The target is an MftR C-terminal domain-containing protein from Streptomyces.

Target sequence: MPGWCPCGAWAAPGWADWTALRRSLDVVIGSYHQDPAEALATTRLIMSTPALCSRQREKQHSWRPLLVRALADRADPPRAGTVALSVKAAAALECLNIALDHWLVSEGESDLVGLLDEAFAALTLP

Starting minibinder sequence: MKKKKKKKKAKELIKVMKLFRKLYKSLKKILEYLWKSGNGGDSNFPEIVSEIDAEFAEDFEADPEFLFKLL

Predicted complex (target, then binder):
Amino acid sequence: MPGWCPCGAWAAPGWADWTALRRSLDVVIGSYHQDPAEALATTRLIMSTPALCSRQREKQHSWRPLLVRALADRADPPRAGTVALSVKAAAALECLNIALDHWLVSEGESDLVGLLDEAFAALTLP
Amino acid sequence: MKKKKKKKKAKELIKVMKLFRKLYKSLKKILEYLWKSGNGGDSNFPEIVSEIDAEFAEDFEADPEFLFKLL
Repeated sequence: MPGWCPCGAWAAPGWADWTALRRSLDVVIGSYHQDPAEALATTRLIMSTPALCSRQREKQHSWRPLLVRALADRADPPRAGTVALSVKAAAALECLNIALDHWLVSEGESDLVGLLDEAFAALTLP
Repeated sequence: MKKKKKKKKAKELIKVMKLFRKLYKSLKKILEYLWKSGNGGDSNFPEIVSEIDAEFAEDFEADPEFLFKLL
């Protein structure tokens, strides 16, 4: 999959965090493939209901410290939380949000994995 | 008319509750993967799960009529 592990990507610590975040979303996306009709209906409800969309965004924001803590604790010794880790956590969630937006517009016909890969590639390529 | 609207609102509330339960479940899956695939032990994961479960319970201990405002 070239989008999140391109030939030009290094195995530097920053790339490891992005890779881990991308892989963590596979578990979430897997549930979408198990029942695509339910997943599509759920996504449509959220995206078409401003109060639900706002509430989801509020929750994603409140989860950022938990994600930063998980990312920081992946190292031995654990890293300190940083602005960079906060950006990575927030951006990963936004990549998922945007991939789901495009997937919804396609009425579930687009490849959600491919859309998510495209979103992550935008963060790692010019 | 009012009974039909109240029954429709109750069904939408159940759908919203299931939706947020899935959001919290997704968060737990993300955190579980990040934790297990790194160098950290699993000793902190039960505490993180407890924090997530407490947040979920707090959201759904709110007045059910307040949740109708989200619909």

All structures and effects on binding described here come from computation, not from experiment.

The first mutant combines L27I, N44R and F66Y. The binder's Leu27, in helix 1, rests on target Trp63; its Asn44, in helix 2, grazes target Asp73; and its Phe66, in helix 3, has no steady partner. Predictions suggest these changes may render the binder more potent at binding than the starting design, and the mutant becomes the running best. Ile27 reaches target Leu67 as well as Trp63, Arg44 forms a salt bridge with target Asp73, and Tyr66 hydrogen-bonds to target Arg55. Any of these could outweigh the loss of binder Glu51's salt bridge to target Arg69.

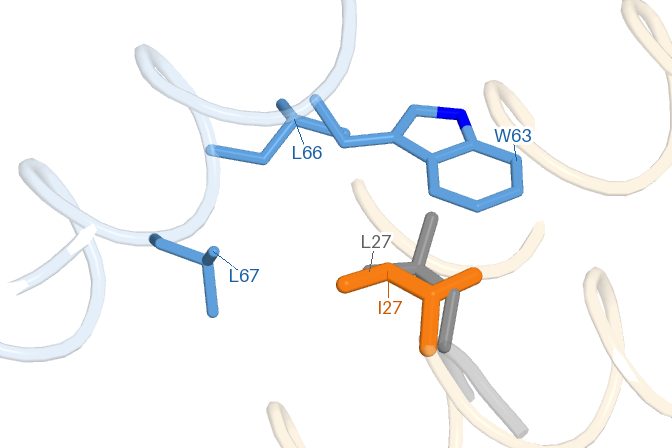
L27I beside target Trp63, Leu66 and Leu67, with the old side chain gray, the new one orange and target residues blue. These views use one predicted model apiece and draw its polar contacts as dashes; some don't hold up in repeat predictions, and the text doesn't count them.

Next come K22H, I27F and L31F in helix 1. Lys22 has no stable contact, Ile27 meets target Trp63 and Leu67, and Leu31 meets target Leu66 and Leu67. After these changes, the binder is predicted to hold on far more loosely than the running best does. Phe27 keeps the same partners, but Phe31 trades target Leu67 for Ala70, and binder Leu34 and Ile52 lose some packing. The rings may be too bulky here, though no single change can be blamed.

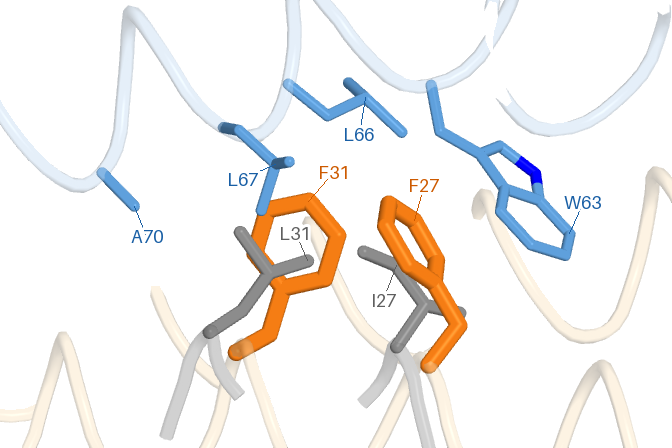
L31F and I27F with target Trp63, Leu66, Leu67 and Ala70.

D42K reverses the charge of a binder loop residue lying against the similarly negative target Asp73. In silico, it should not appreciably alter affinity, and it is not kept. Lys42 finds no lasting partner, while binder Trp35 settles against target Ala70 and Asp73. The apparent repulsion probably costs little.

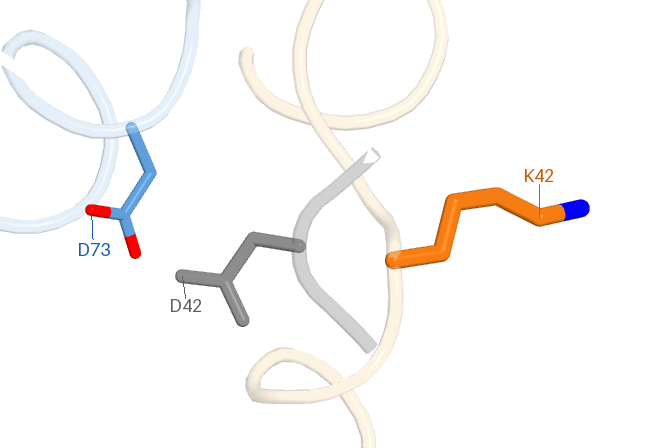
D42K with target Asp73.

I48F enlarges a helix 2 residue that touches target Leu66. The prediction classifies it as affinity-neutral, so Ile48 stays. Phe48 lies against target Arg69 and Ala70 instead, apparently exchanging one patch of contact for another of similar worth.

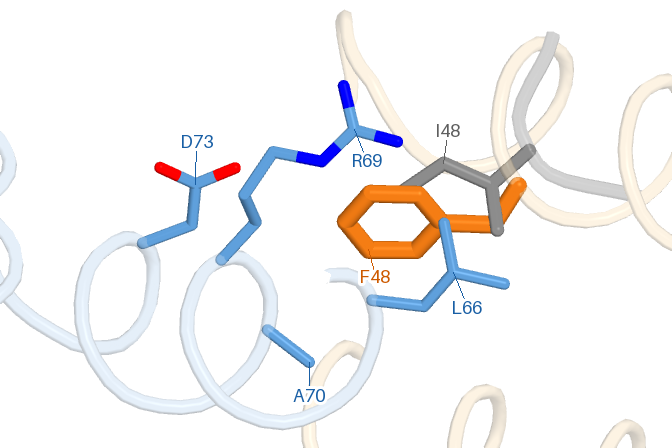
I48F with target Leu66, Arg69, Ala70 and Asp73.

Y24L, L31A and I48A come together. Tyr24 hydrogen-bonds to target Lys59 and leans on Trp63, Leu31 covers target Leu66 and Leu67, and Ile48 also meets Leu66. By calculation, the changes may render the binder far less potent at binding than the running best. Leu24 lacks the hydrogen bond, Ala31 no longer reaches target Leu67, and Ala48 only brushes the target. Trimming these side chains together probably leaves the hydrophobic interface underfilled.

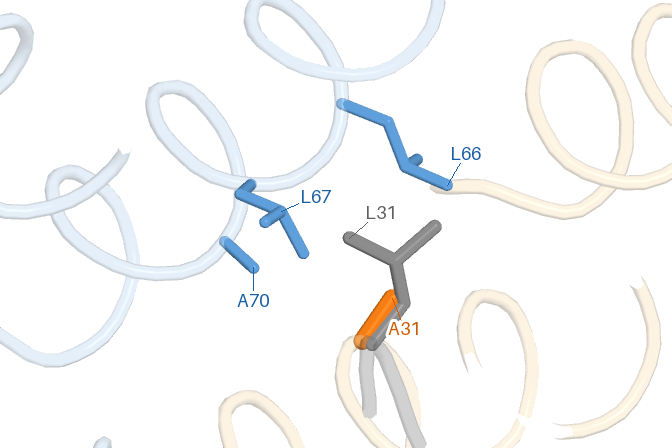
L31A with target Leu66, Leu67 and Ala70.

R44K alters the binder arginine that pairs with target Asp73 and lies against the positive target Arg69. After R44K, the binder is expected to hold on about as tightly as the running best does, and Arg44 stays. Lys44 hardly reaches either residue, while binder Trp35 gains contact with both. The salt bridge seems dispensable, perhaps because the tryptophan compensates.

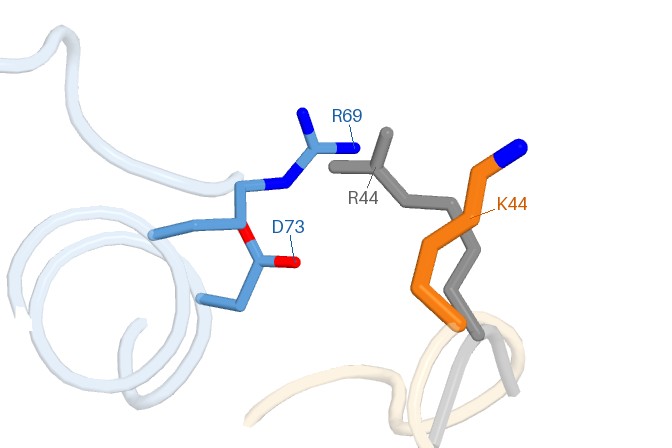
R44K with target Arg69 and Asp73.

S26A, Y33H and L34Y all fall in helix 1. Ser26 touches target Val28, and Tyr33 covers target Ala20, Arg23 and Ser24. Leu34 nestles among target Ala20, Leu21, Ser24, Ala70 and Leu71, its backbone hydrogen-bonded to Arg74. In silico, the changes should lower affinity sharply. The mutant has no reliable modelled placement, so its contacts cannot be read. One possibility is that tyrosine overfills the pocket that holds Leu34.

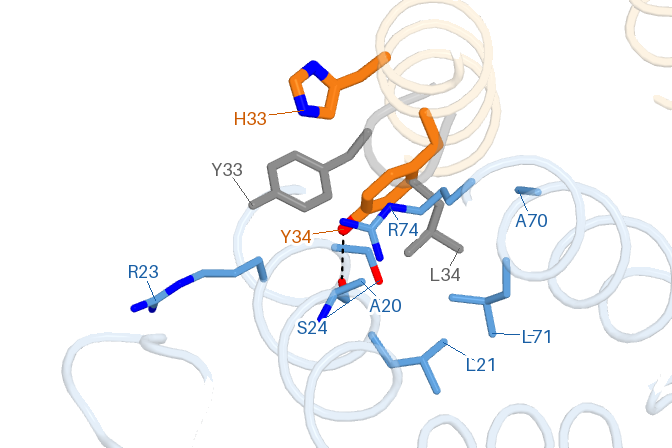
L34Y and Y33H with target Ala20, Leu21, Arg23, Ser24, Ala70, Leu71 and Arg74.

Another mutant joins E12Y, Y24W and G38D. Glu12 has no regular partner, Tyr24 engages target Lys59 and Trp63, and Gly38, in the loop after helix 1, skims target Arg74. The computed classification is strongly affinity-reducing. No trustworthy bound arrangement emerges, leaving the cause open. Tryptophan may be too large at position 24, or the loop may need glycine's flexibility.

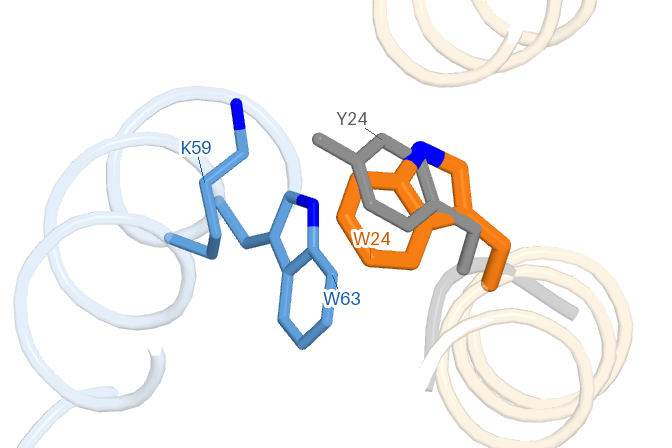
Y24W with target Lys59 and Trp63.

L19H, L31M and R44Y span helices 1 and 2. Leu19 sits on target Thr42 and Ile46, Leu31 on target Leu66 and Leu67, and Arg44 by target Arg69 and Asp73. As modelled, the changes may leave the binder about as potent at binding as the running best, and none is kept. His19 retains its packing and adds a hydrogen bond to target Gln56, Met31 preserves leucine's contacts, and Tyr44 gives up the salt bridge. Flexible methionine seems a workable substitute, although gains and losses may be cancelling.

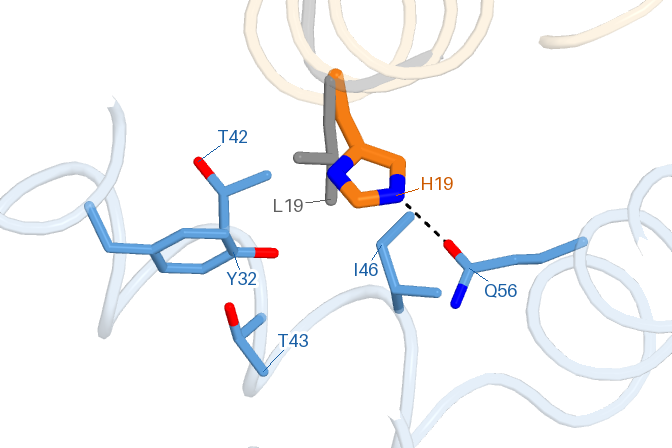
L19H with target Tyr32, Thr42, Thr43, Ile46 and Gln56.

I52T puts a smaller, polar side chain in helix 2, where Ile52 presses on target Leu66. After I52T, the binder is predicted to grip more loosely than the running best does. Thr52 scarcely reaches Leu66, and binder Leu23 parts from target Trp63. Binder Glu51 regains its salt bridge to target Arg69, but that apparently cannot replace the hydrophobic packing.

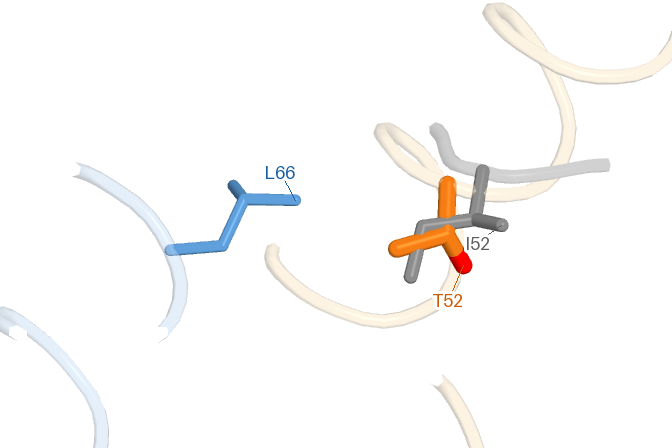
I52T with target Leu66.

E55V replaces a helix 2 glutamate that forms a salt bridge with target Lys59 and a hydrogen bond with target Trp63. In silico, it should lower affinity. Val55 makes only a backbone hydrogen bond to Lys59, and binder Tyr24 slips off Trp63. This position likely needs the carboxylate, whose polar interactions valine cannot reproduce.

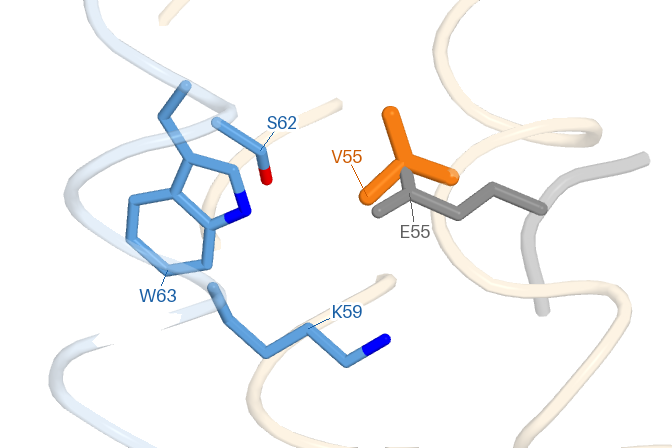
E55V with target Lys59, Ser62 and Trp63.

L19F places an aromatic ring in helix 1, where Leu19 contacts target Thr42 and Ile46. The prediction classifies this mutant as affinity-enhancing, and it becomes the running best. Phe19 keeps those partners and extends to target Gln56, while binder Val16 picks up target Ile46, though binder Tyr24 loses its hydrogen bond. Histidine also reaches Gln56, in a mutant with no net gain, so the benefit may come from the larger nonpolar surface.

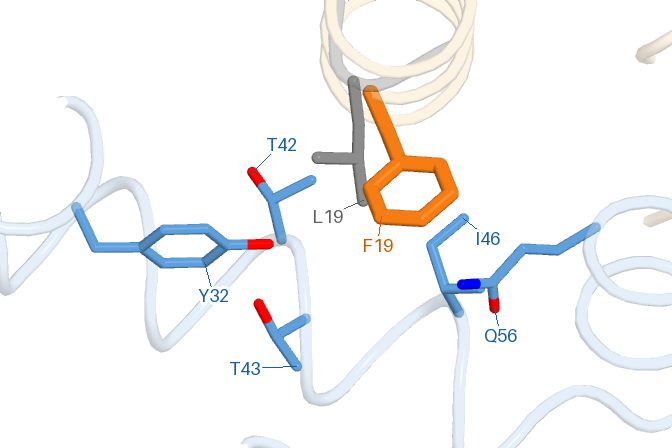
L19F with target Tyr32, Thr42, Thr43, Ile46 and Gln56.

I30R, L31F and R44S follow. Ile30 fits against target Ser24, Leu25 and Val28, Leu31 against target Leu66 and Leu67, and Arg44 now merely lies near target Arg69. Computation suggests the changes may render the binder much less potent at binding than the running best. The mutant cannot be placed on the target with confidence. Burying a charge at position 30 is a plausible cause, and Phe31, shared with an earlier unfavorable mutant, may contribute.

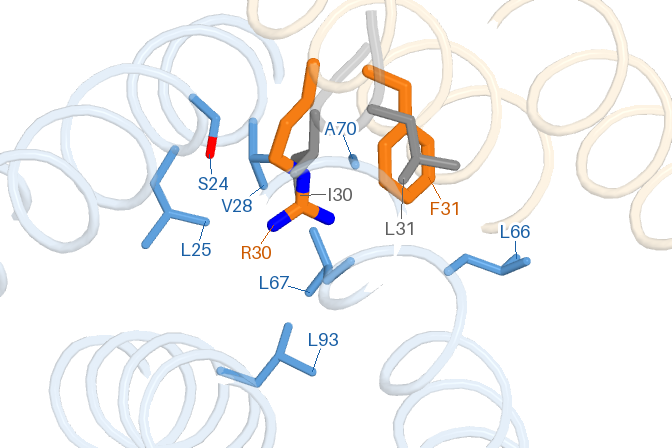
I30R and L31F with target Ser24, Leu25, Val28, Leu66 and Leu67.

The next mutant carries L23P, K29E and G38A. In helix 1, Leu23 touches target Gln56 and Trp63, and Lys29 touches target Val27; the loop's Gly38 grazes target Arg74. After these changes, the binder is expected to hold on far more loosely than the running best does. Glu29 keeps its contact and Ala38 meets Arg74, but Pro23 and binder Phe19 both lose target Gln56. Proline lacks the backbone hydrogen-bond donor a helix needs and may distort helix 1, though its effect is not isolated.

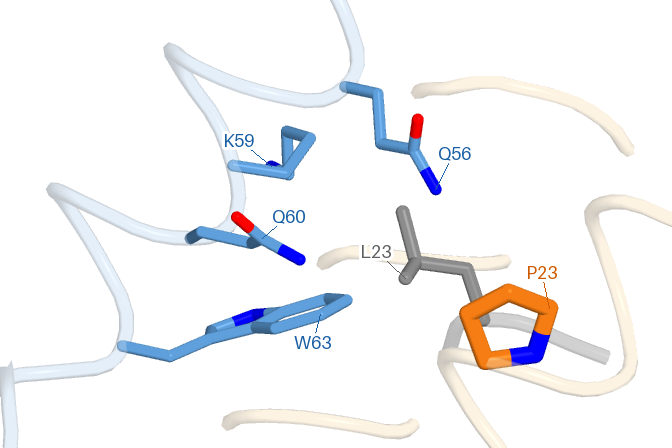
L23P with target Gln56, Lys59, Gln60 and Trp63.

I30S alone alters the binder isoleucine seated on target Ser24, Leu25 and Val28. In silico, it should lower affinity greatly. Ser30 hydrogen-bonds to Ser24 but abandons Leu25 and Val28, and binder Phe19 shifts from target Ile46 and Gln56 toward Tyr32 and Ala39. Consistent with the arginine mutant, this suggests that position 30 is a hydrophobic anchor for helix 1 that polar contacts cannot replace.

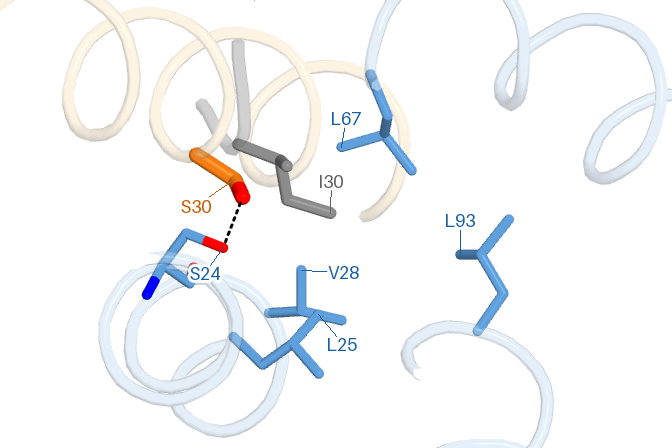
I30S with target Ser24, Leu25, Val28, Leu67 and Leu93.

R21K in helix 1 accompanies I48V and E51Q in helix 2. Neither Arg21 nor Glu51 steadily contacts the target, while Ile48 rests on target Leu66. The computed classification is affinity-enhancing, and all three changes enter the running best. Lys21 remains unpartnered, Val48 still meets Leu66, and Gln51 just brushes it. These nearly unchanged contacts do not explain the gain.

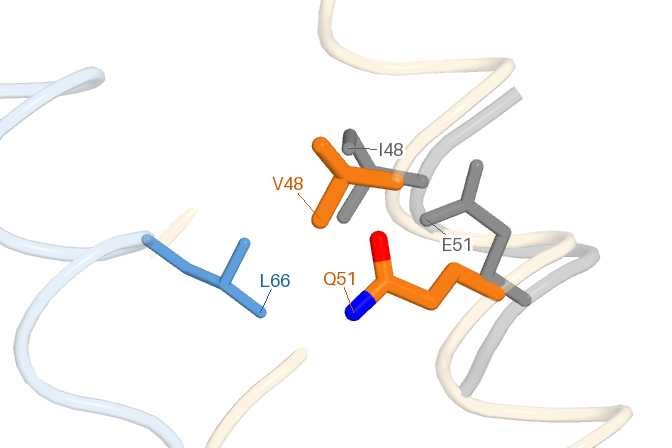
I48V and E51Q with target Leu66.

F20L, Y24M and I52A are made together. Phe20 lies along target Arg55, Tyr24 against target Lys59 and Trp63, and Ile52 on target Leu66. As modelled, the changes may render the binder far less potent at binding than the running best. Leu20 moves to target Thr42, Met24 loses target Trp63, and Ala52 has no lasting contact. Helix 1 may shift without these rings, and the lost packing at position 52 echoes I52T.

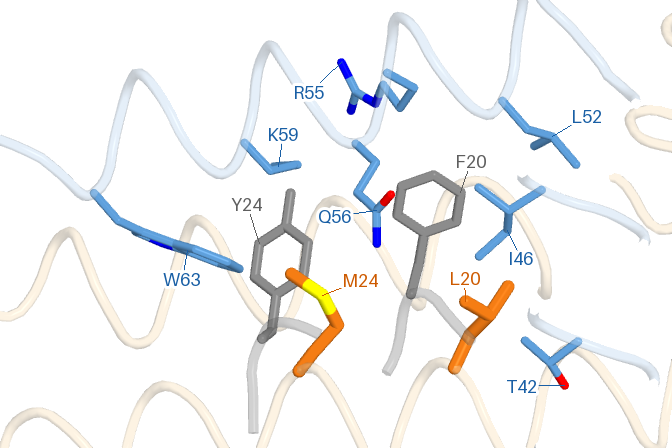
F20L and Y24M with target Thr42, Arg55, Lys59 and Trp63.

G38A by itself adds a methyl group where the binder's loop passes lightly over target Arg74. After G38A, the binder is predicted to hold on more loosely than the running best does. Ala38 contacts Arg74 more fully, but binder Asn39 and Gly40 lose their hydrogen bonds to its backbone. Glycine probably permits the loop shape those bonds require, which also fits the earlier mutants bearing alanine or aspartate here.

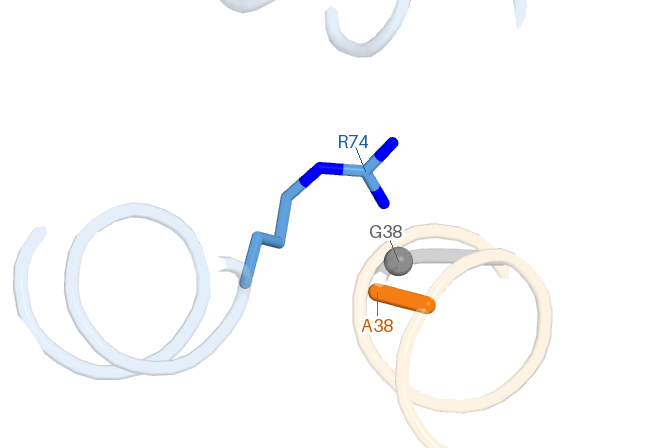
G38A with target Arg74.

The best design overall carries L19F, R21K, L27I, N44R, I48V, E51Q and F66Y. It has a confidently modelled interface and is predicted to bind far better than the starting design.

Final sequence: MKKKKKKKKAKELIKVMKFFKKLYKSIKKILEYLWKSGNGGDSRFPEVVSQIDAEFAEDFEADPEYLFKLL

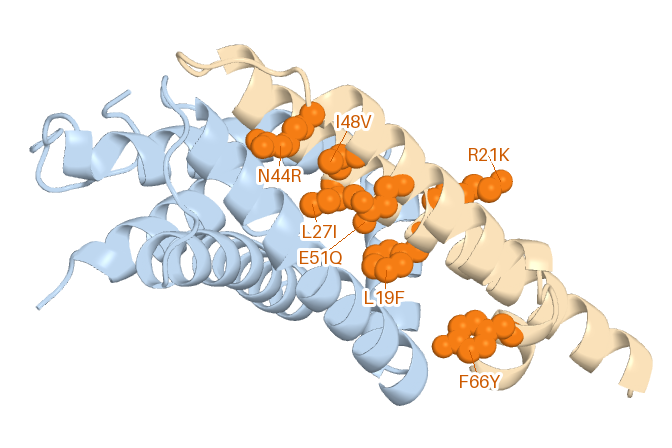
The final complex, with the target pale blue, the binder pale orange and side chains that differ from the start as orange spheres.

Against this target, the predictions favor a closely fitted hydrophobic face on binder helix 1. Phenylalanine at position 19, against target Thr42, Ile46 and Gln56, is the only gain traced to a single change. Binder Ile30 appears to anchor the helix on target Leu25 and Val28. Evidence from combined changes also favors aliphatic side chains at binder positions 23, 27, 31 and 34, and the existing aromatics at 20 and 24. Beyond that helix, the predictions favor binder Gly38 for backbone pairing of the loop with target Arg74, binder Ile52 on target Leu66, and binder Glu55 beside target Lys59 and Trp63. Binder positions 42, 44 and 48 are more forgiving.

The predictions argue against polar residues at binder positions 30 and 52, losing the carboxylate at 55 and replacing the glycine at 38. Less certainly, they disfavor proline within helix 1, rings at 27, 31 or 34, and shrinking several packing residues at once.